# Editing an antibody Fv against a SUI1 domain-containing protein

The target was a SUI1 domain-containing protein from a Halobacteriovoraceae bacterium.

Target sequence: MPKINKKEEPNIIWSDEEGFDPKKNKQKKKKPNQQIIPAEITLEIKREKKGRGGKEVCVISAFPSGHDYFKDLTKKLKRLCGTGGTFKGDCIEIQGDQREKMQEFLKNLGFGVKFTGG

Starting Fv, with heavy (HC) and light (LC) chains each numbered sequentially: VH: QVQLVESGGGVVQPGRSLRLSCAASGFTFSKYAMHWVRQAPGKGLEWVAIIWYDGSSKYYADSVKGRFTISRDNSKNTLHLQMNSLRAEDTAIYYCARPLSPNKPNGLADGMGVWGQGTTVTVSS VL: QSVLTQPPSVSEAPRQRVTISCSGSSSVDEYTPVNWYQQFPGKAPKLLIYYNNRRASGVSDRFSGSKSGTSASLAISGLQSEDEAYYYCAALDPFRLTQVFGGGTKLTVL

Structure prediction before any mutation:
């Protein structure tokens, strides 16, 4: 397997042109015990209505499951927004329309962030 | 080759202003957030400020808030630090630094993989 | 409020292993990554370790990083005279949106 030549030159992650774009295979196959590197992840945030009252929640997804990092991230997002929220394992739900506040915070942690849906 | 070169340092009196520049080459400057980091004589490193790759957000250390302004001109590949109301404690070597990752994320958690040589600011009466 | 605490100095004999600690006080938690920098007198800092344990390109495998809870460590094995330098840890304060450096550790090779 060509080892990306990282032994010789910094031509992979922090060298010039290529940037930090991991191959899709890496993102699809992340293992639960691997360290989370926000720069390799683009989170998706969408707004949904839940329950009979149509209360709004923000749903954050597109992160690898099985990492306590995201359970902790849920706590941080609840603190940031001052609202309730739930870690669902493969997504995070935060009450209210908090998309812009969360986007800035998540980008500062190093994540890519994409708004999806309405 | 990737390079950062700072300029604009000098000796100034307290209360005066200086503007530092950092010229970038060898990489696509507009894809990266940029930092300023300083080091007072005989002291450790102190982070000063970051600007997002497109200039849309800026963050500062408490020690410089309200006095320093970070800015960038992506058409000229330059980073700037406007330093107003200078104090003796601002005496330091000032480095510009680039994070490892382009385009995303904005580099606060990222390692600073490229550093300039520094420019010296002395604030003395 | 956020402080990264490093010992002011460490020393060890050549060919031995030394560790340099970095501990957070309040905002550096188990999930906040730590970066490490080396600085020789009169020179700009150089990134050694990022995201707790990843070596920057061109950095010898004698350098390694680890993190347990709020405490991070830089280890240098096979100590050589050219390792005499200052070493700094750094981390993001996620709620202040600032970068924090530790106070630095002077390594002396005896």
């Amino acid at each position: 397997m060509p080892k990306i030549n990282k032994k010789e030159e910094p031509n992979i992650i922090w060298s010039d042109e290529e940037g930090f774009d991991p191959k899709k295979n890496k993102q699809k196959k992340k293992k639960p015990n691997q360290q989370i590197i926000p720069a390799e992840i683009t989170l998706e945030i969408k707004r949904e209505k839940k329950g009979r009252g149509g209360k709004e929640v923000c749903v954050i997804s597109a992160f690898p499951s099985g990492h306590d990092y995201f359970k902790d991230l849920t706590k941080k997002l609840k603190r940031l927004c001052g609202t309730g929220g739930t870690f669902k394992g493969d997504c995070i739900e935060i009450q209210g329309d908090q998309r812009e506040k969360m986007q800035e915070f998540l980008k500062n942690l190093g994540f890519g962030v994409k708004f999806t849906g309405g | 080759q990737v390079q950062l070169v700072e300029s604009g340092g000098g000796v100034v009196q307290p209360g005066r202003s200086l503007r530092l520049s950092c010229a970038a080459s060898g990489f696509t400057f507009s894809k990266y957030a940029m930092h300023w980091v300083r080091q007072a004589p005989g002291k450790g490193l102190e982070w000063v400020a970051i600007i997002w790759y497109d200039g849309s957000s800026k963050y500062y250390a408490d020690s410089v808030k309200g006095r320093f302004t970070i800015s960038r001109d992506n058409s000229k590949n330059t980073l700037h630090l406007q330093m107003n109301s200078l104090r003796a404690e601002d005496t330091a070597i000032y480095y510009c630094a680039r994070p490892l990752s382009p385009n995303k994320p904005n580099g606060l958690a990222d390692g600073m993989g490229v550093w300039g040589q520094g420019t010296t600011v002395t604030v003395s009466s | 409020q956020s402080v990264l605490t490093q010992p002011p100095s460490v020393s060890e004999a050549p060919r031995q292993r030394v560790t340099i600690s970095c501990s957070g006080s309040s905002s550096v938690d188990e999930y906040t990554p730590v970066n490490w920098y080396q600085q020789f007198p009169g020179k700009a800092p150089k990134l050694l370790i990022y995201y707790n344990n990843r070596r920057a390109s061109g950095v010898s495998d004698r350098f390694s990083g680890s993190k347990s809870g709020t405490s991070a460590s830089l280890a240098i094995s096979g100590l050589q005279s050219e390792d005499e330098a200052y070493y700094y840890c750094a981390a993001l304060d996620p709620f202040r949106l600032t970068q924090v450096f530790g106070g630095g550790t002077k390594l002396t090779v005896l």

Every structure and outcome here was computed by prediction, and no binding was measured.

## Round 1: HC p.Tyr59Ser + LC p.Tyr50Phe + LC p.Tyr51Arg

This trio ranked far lower than the starting design, which remained the incumbent. In CDR-H2, HC Tyr59 had hydrogen-bonded to target Glu104 and Asn108; the short serine held neither. In CDR-L2, LC Tyr51 had lain against target Ile37 and Pro38, with a backbone hydrogen bond to Gln35. The binder shifted, and LC Arg51 and framework Phe50 settled against target Trp14, apparently a poor trade.

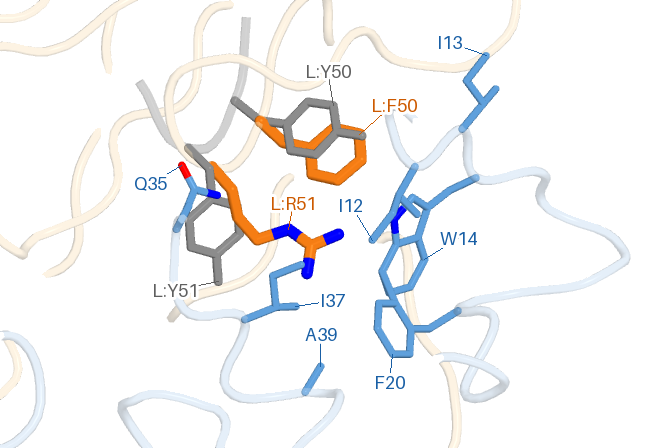
LC p.Tyr51Arg and p.Tyr50Phe near target Trp14, Gln35 and Ile37, with old side chains gray, new ones orange and target residues blue. Here and below, any dashes link polar atoms that lie close in one sampled model; only those that persist from model to model count as bonds in the text.

## Round 2: HC p.Ser57Lys + HC p.Pro102Tyr

With these two edits, predicted affinity increased, and the pair became the incumbent. HC Ser57 had only grazed target Glu104, whereas the longer, positive lysine formed a salt bridge with it. In CDR-H3, HC Pro102 had lacked a stable partner, but in the shifted pose tyrosine rested on target Ile13, Trp14 and Ser15. Either addition could explain the gain.

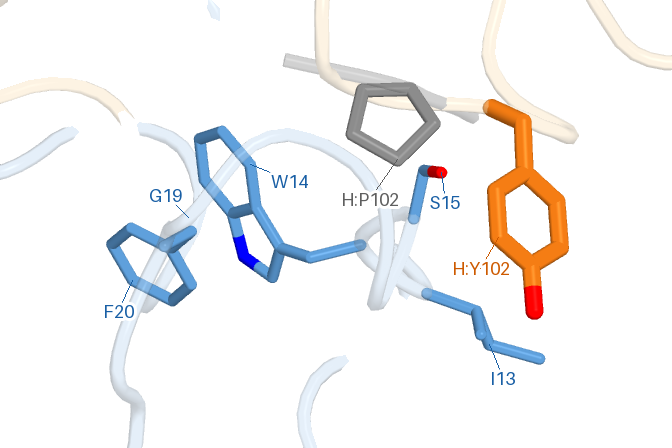
HC p.Pro102Tyr beside target Ile13, Trp14 and Ser15.

## Round 3: HC p.Leu100Arg + LC p.Leu97Ile

The modelled interaction was essentially unchanged, so the incumbent stayed. HC Leu100 had packed against target Trp14 and Glu18; after a shift, arginine merely skimmed Ser15, Asp16 and Glu17, without a salt bridge. In CDR-L3, isoleucine at LC 97 loosened the contact with target Asn108. Neither leucine seemed essential.

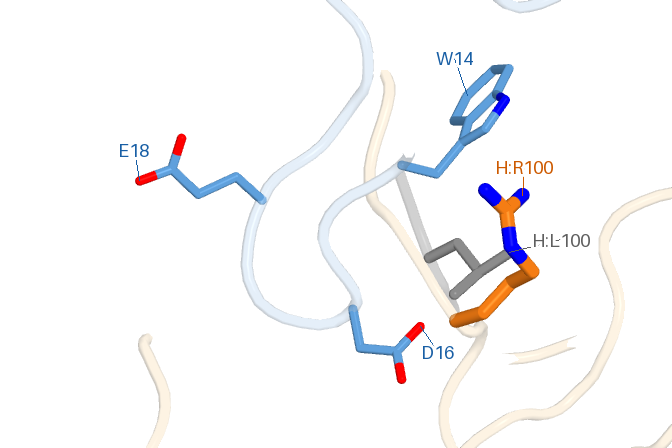
HC p.Leu100Arg near target Trp14, Asp16 and Glu18.

## Round 4: HC p.Gly113Asn + LC p.Asp29Phe + LC p.Leu92Ala

Predicted affinity fell sharply, and the edits were dropped. HC Asn113 gained a hydrogen bond to target Glu18. However, in CDR-L1, LC Asp29 had formed a salt bridge with target Lys76, despite the like-charged Asp72 nearby, and neutral phenylalanine found no lasting contact. LC Ala92 gave up leucine's packing on target Leu109. As the binder moved, HC Trp52 also lost its hydrogen bond to target Asn108. These losses probably outweighed the gains.

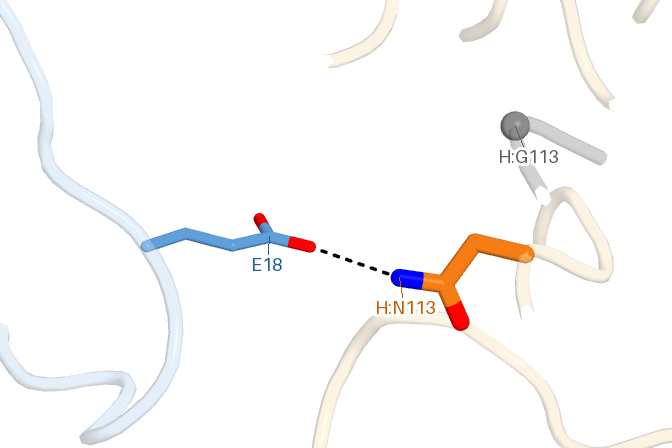
HC p.Gly113Asn beside target Glu18.

## Round 5: HC p.Tyr59Leu + HC p.Ser101Tyr + LC p.Tyr31Phe

This combination ranked far below the incumbent. Previously, HC Tyr59 had bonded to target Glu104 and Asn108, HC Ser101 had touched target Trp14, and LC Tyr31 had covered target Asp68, Tyr69 and Asp72. Leucine cannot make side-chain hydrogen bonds, which may have mattered, but the new complex could not be placed reliably enough to tell.

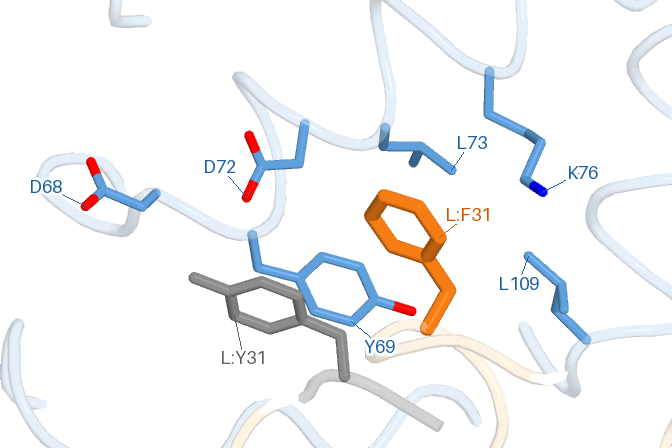
LC p.Tyr31Phe with target Asp68, Tyr69, Asp72 and Lys76.

## Round 6: HC p.Ala109Met + LC p.Pro94Met

The two methionines weakened the modelled interaction and were not kept. HC Met109 touched target Leu109, as alanine had. LC Met94 extended proline's contact with target Phe105 to Lys76 and Leu109. Yet the pose moved, parting LC Asn53 from target Gln35 and LC Leu92 from target Leu109. Two long side chains converging on one leucine may have crowded it.

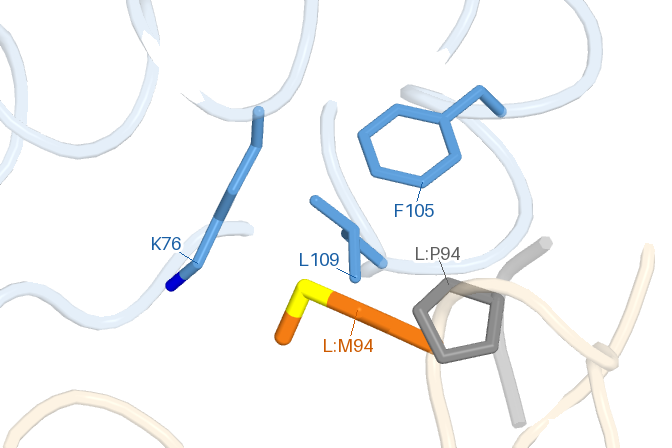
LC p.Pro94Met near target Lys76, Phe105 and Leu109.

## Round 7: HC p.Tyr59Thr + LC p.Asp29Tyr

Here predicted affinity decreased greatly, leaving the incumbent in place. The edits removed the HC tyrosine that bonded to target Glu104 and Asn108, and the LC charge that paired with target Lys76. Threonine has a hydroxyl but much less reach, and tyrosine is uncharged. With no trustworthy pose, those explanations remained tentative.

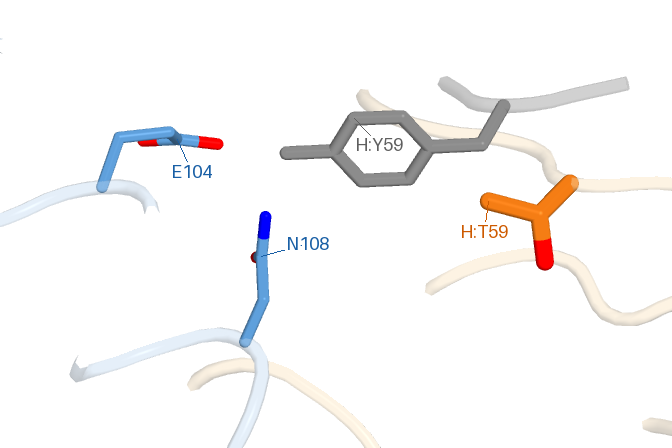
HC p.Tyr59Thr with target Glu104 and Asn108.

## Round 8: LC p.Tyr31Phe + LC p.Phe95Ala

The modelled interaction became much weaker, and both edits were discarded. LC Phe95 had nestled among target Lys76, Arg79, Leu80 and Phe105, where an aromatic ring suits both the hydrophobic residues and the stems of the charged ones. Alanine left that patch uncovered. LC Phe31 lost target Asp68 but added Leu73, Lys76 and Leu109. The missing ring at LC 95 was the likelier cause, though it was not tested alone.

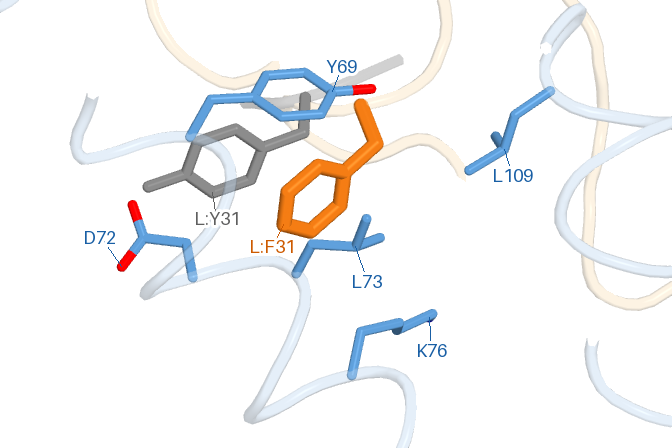
LC p.Tyr31Phe near target Tyr69, Leu73 and Lys76, with the old binder superimposed on the new pose.

## Round 9: HC p.Gly113Leu + LC p.Tyr51Ala

This pair ranked lower than the incumbent. LC Ala51 retained the backbone hydrogen bond to target Gln35, which needs no particular side chain, but lost the ring's packing on Ile37 and Pro38. HC Leu113 made no stable contact where glycine had brushed target Glu18, and a shift took HC Tyr102 off target Trp14. Lost hydrophobic packing plausibly explained the decline.

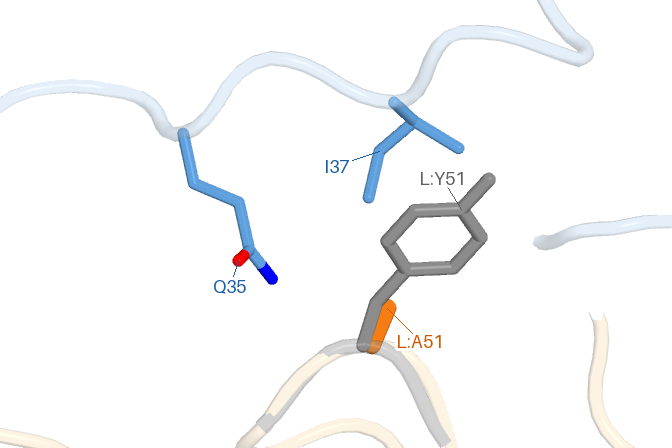
LC p.Tyr51Ala near target Gln35 and Ile37, with the old binder overlaid on the new pose.

## Round 10: LC p.Pro94Leu + LC p.Leu97Tyr

These CDR-L3 edits strengthened the modelled interaction and were carried forward. LC Leu94 reached beyond target Phe105 to Lys76 and Leu109. LC Tyr97 spread across target Glu104, Phe105 and Asn108, where leucine had met only Asn108, and HC Tyr59 gained packing on target Glu104. Fuller coverage of this helix probably helped. However, methionine at LC 94 had reached the same residues in a lower-ranked design, so those contacts alone did not guarantee a gain.

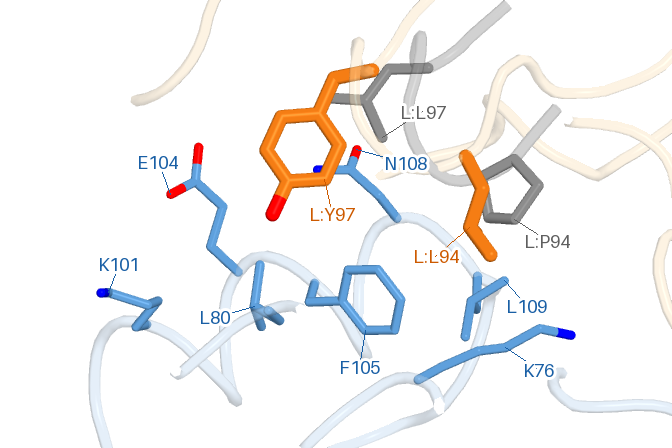
LC p.Leu97Tyr and p.Pro94Leu against target Lys76, Glu104, Phe105, Asn108 and Leu109.

## Round 11: HC p.Tyr59Ser + HC p.Leu100Glu

Predicted affinity decreased relative to the new incumbent, which stayed. Serine again surrendered HC Tyr59's hydrogen bonds and packing at target Glu104 and Asn108. HC Leu100 had no persistent contact by then, and glutamate only brushed target Pro10 in a shifted pose. Every replacement of HC Tyr59 had accompanied a decline, suggesting that its long, hydroxyl-tipped ring mattered.

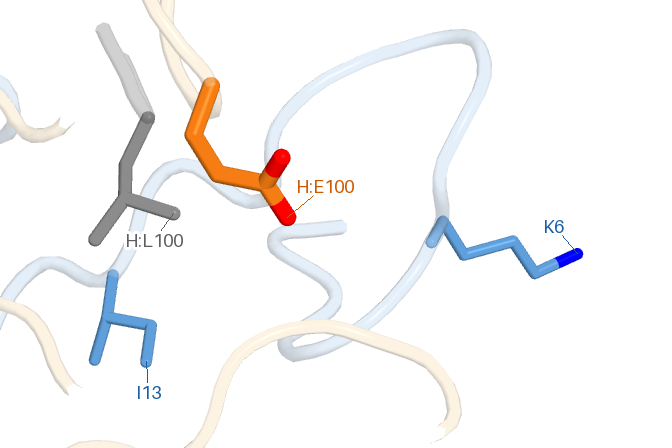
HC p.Leu100Glu with target Lys6 and Ile13.

## Round 12: HC p.Phe27Leu + LC p.Tyr31Arg

The design ranked lower and was set aside. In CDR-H1, neither residue at HC 27 engaged the target. LC Arg31 packed on target Asp68, Tyr69 and Asp72, just as tyrosine had, without forming a salt bridge to either aspartate. The pose shifted, but the contacts did not explain the decline.

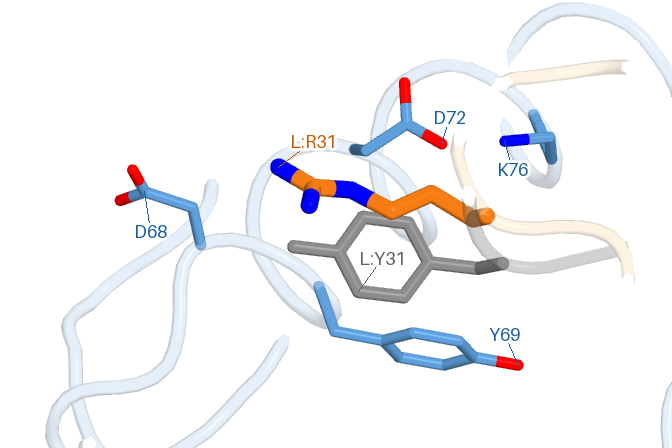
LC p.Tyr31Arg beside target Asp68, Tyr69 and Asp72.

## Round 13: HC p.Tyr102Trp + LC p.Asp29Gln

A large drop in predicted affinity followed, and the incumbent stood. The bulkier tryptophan at HC 102 lost tyrosine's contact with target Ile13, and CDR-H3 rearranged its contacts around target Gly112. Neutral LC Gln29 lost the salt bridge to target Lys76. Each uncharged replacement of LC Asp29 had now appeared in a far lower-ranked design, pointing to the charge, although always alongside other edits.

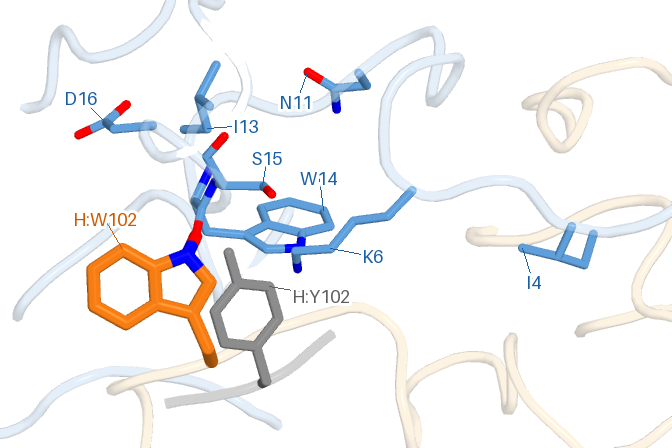
HC p.Tyr102Trp near target Asn11, Ile13 and Trp14.

## Round 14: HC p.Tyr102Val + LC p.Tyr31Glu

This pair ranked about level with the incumbent and was not adopted. In a shifted pose, HC Val102 touched target Asn11 instead of Ile13. LC Glu31 gained a salt bridge to target Lys76 and a hydrogen bond to the Leu73 backbone, but both it and LC Glu30 sat near the negative target Asp72. Attraction and repulsion may have cancelled, and neither tyrosine appeared indispensable.

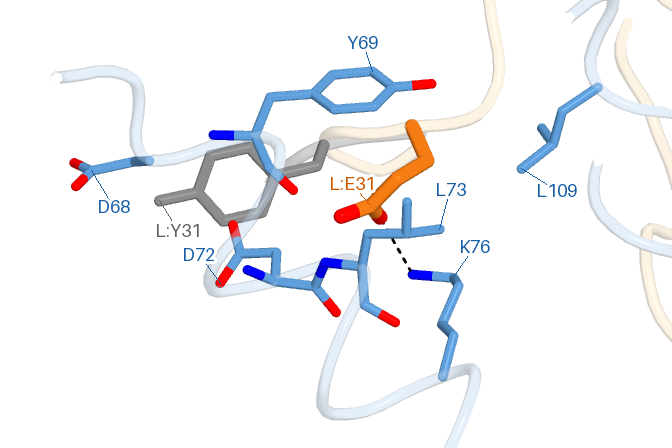
LC p.Tyr31Glu among target Tyr69, Asp72, Leu73 and Lys76.

## Round 15: HC p.Ser101Pro + HC p.Asn103Gly + HC p.Asn106Tyr

These CDR-H3 edits ranked higher, giving a new incumbent. HC Pro101 exchanged serine's contact with target Trp14 for packing on Glu18 and Phe20, plus a backbone-to-backbone hydrogen bond with Ile13. HC Gly103 made a similar bond with target Ile12, where asparagine had been unengaged. HC Tyr106 kept target Lys107 and added a hydrogen bond to Glu9.

The shift also brought HC Tyr32 onto target Ile12 and HC Tyr53 onto target Pro10, while HC Trp52 left target Glu104. Rigid proline and flexible glycine may together have shaped the loop for backbone pairing, though no edit was isolated.

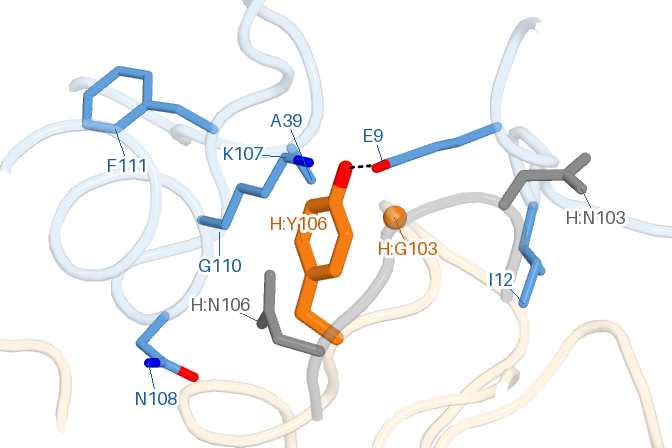
HC p.Asn106Tyr and p.Asn103Gly near target Glu9, Ile12 and Lys107.

## Round 16: HC p.Pro101Val + LC p.Leu92Arg

The modelled interaction got weaker, so the incumbent was retained. HC Val101 packed on target Trp14 and Ala39, but the pose moved and the backbone bonds to target Ile13 and Ile12 both disappeared. LC Arg92 rested on target Leu109, which leucine had only skimmed. The lost pairing supported a shaping role for proline, although arginine beside a hydrophobic residue could also have contributed.

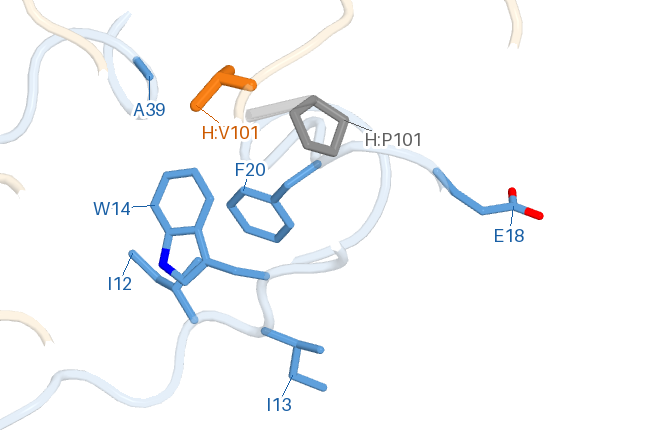
HC p.Pro101Val near target Ile12, Ile13, Trp14 and Ala39.

## The final design

The best design came from round 15 and ranked far higher than the start, with a confidently predicted interface. It carried HC p.Ser57Lys + p.Ser101Pro + p.Pro102Tyr + p.Asn103Gly + p.Asn106Tyr and LC p.Pro94Leu + p.Leu97Tyr.

Final sequence: VH: QVQLVESGGGVVQPGRSLRLSCAASGFTFSKYAMHWVRQAPGKGLEWVAIIWYDGSKKYYADSVKGRFTISRDNSKNTLHLQMNSLRAEDTAIYYCARPLPYGKPYGLADGMGVWGQGTTVTVSS VL: QSVLTQPPSVSEAPRQRVTISCSGSSSVDEYTPVNWYQQFPGKAPKLLIYYNNRRASGVSDRFSGSKSGTSASLAISGLQSEDEAYYYCAALDLFRYTQVFGGGTKLTVL

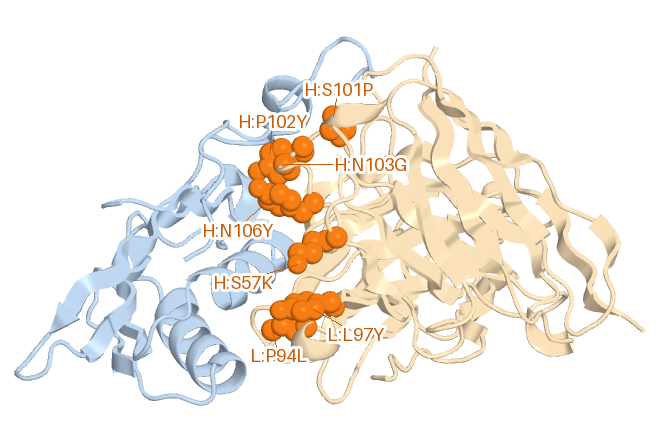
The final complex, with the target pale blue, the binder pale orange and side chains that differ from the start as orange spheres.

## What this target wants from a binder

The predictions favored broad coverage of the target helix bearing Glu104, Phe105, Asn108 and Leu109. HC Trp52 and Tyr59 supplied rings that could also hydrogen-bond, while LC Leu94, Phe95 and Tyr97 supplied hydrophobic bulk. HC Lys57 still lay against target Glu104, although its salt bridge was absent from the final model.

Elsewhere, they favored a negative charge at LC 29 facing target Lys76, and an aromatic ring at LC 51 over target Ile37 and Pro38. At the target's N-terminal loop, they favored backbone pairing through HC Pro101 and Gly103, with HC Tyr106 reaching target Glu9.

The changes to avoid were shrinking HC Tyr59 or LC Phe95, neutralizing LC Asp29, and replacing LC Tyr51 or HC Pro101. Because edits always came in groups, these preferences remained inferences about predicted binding.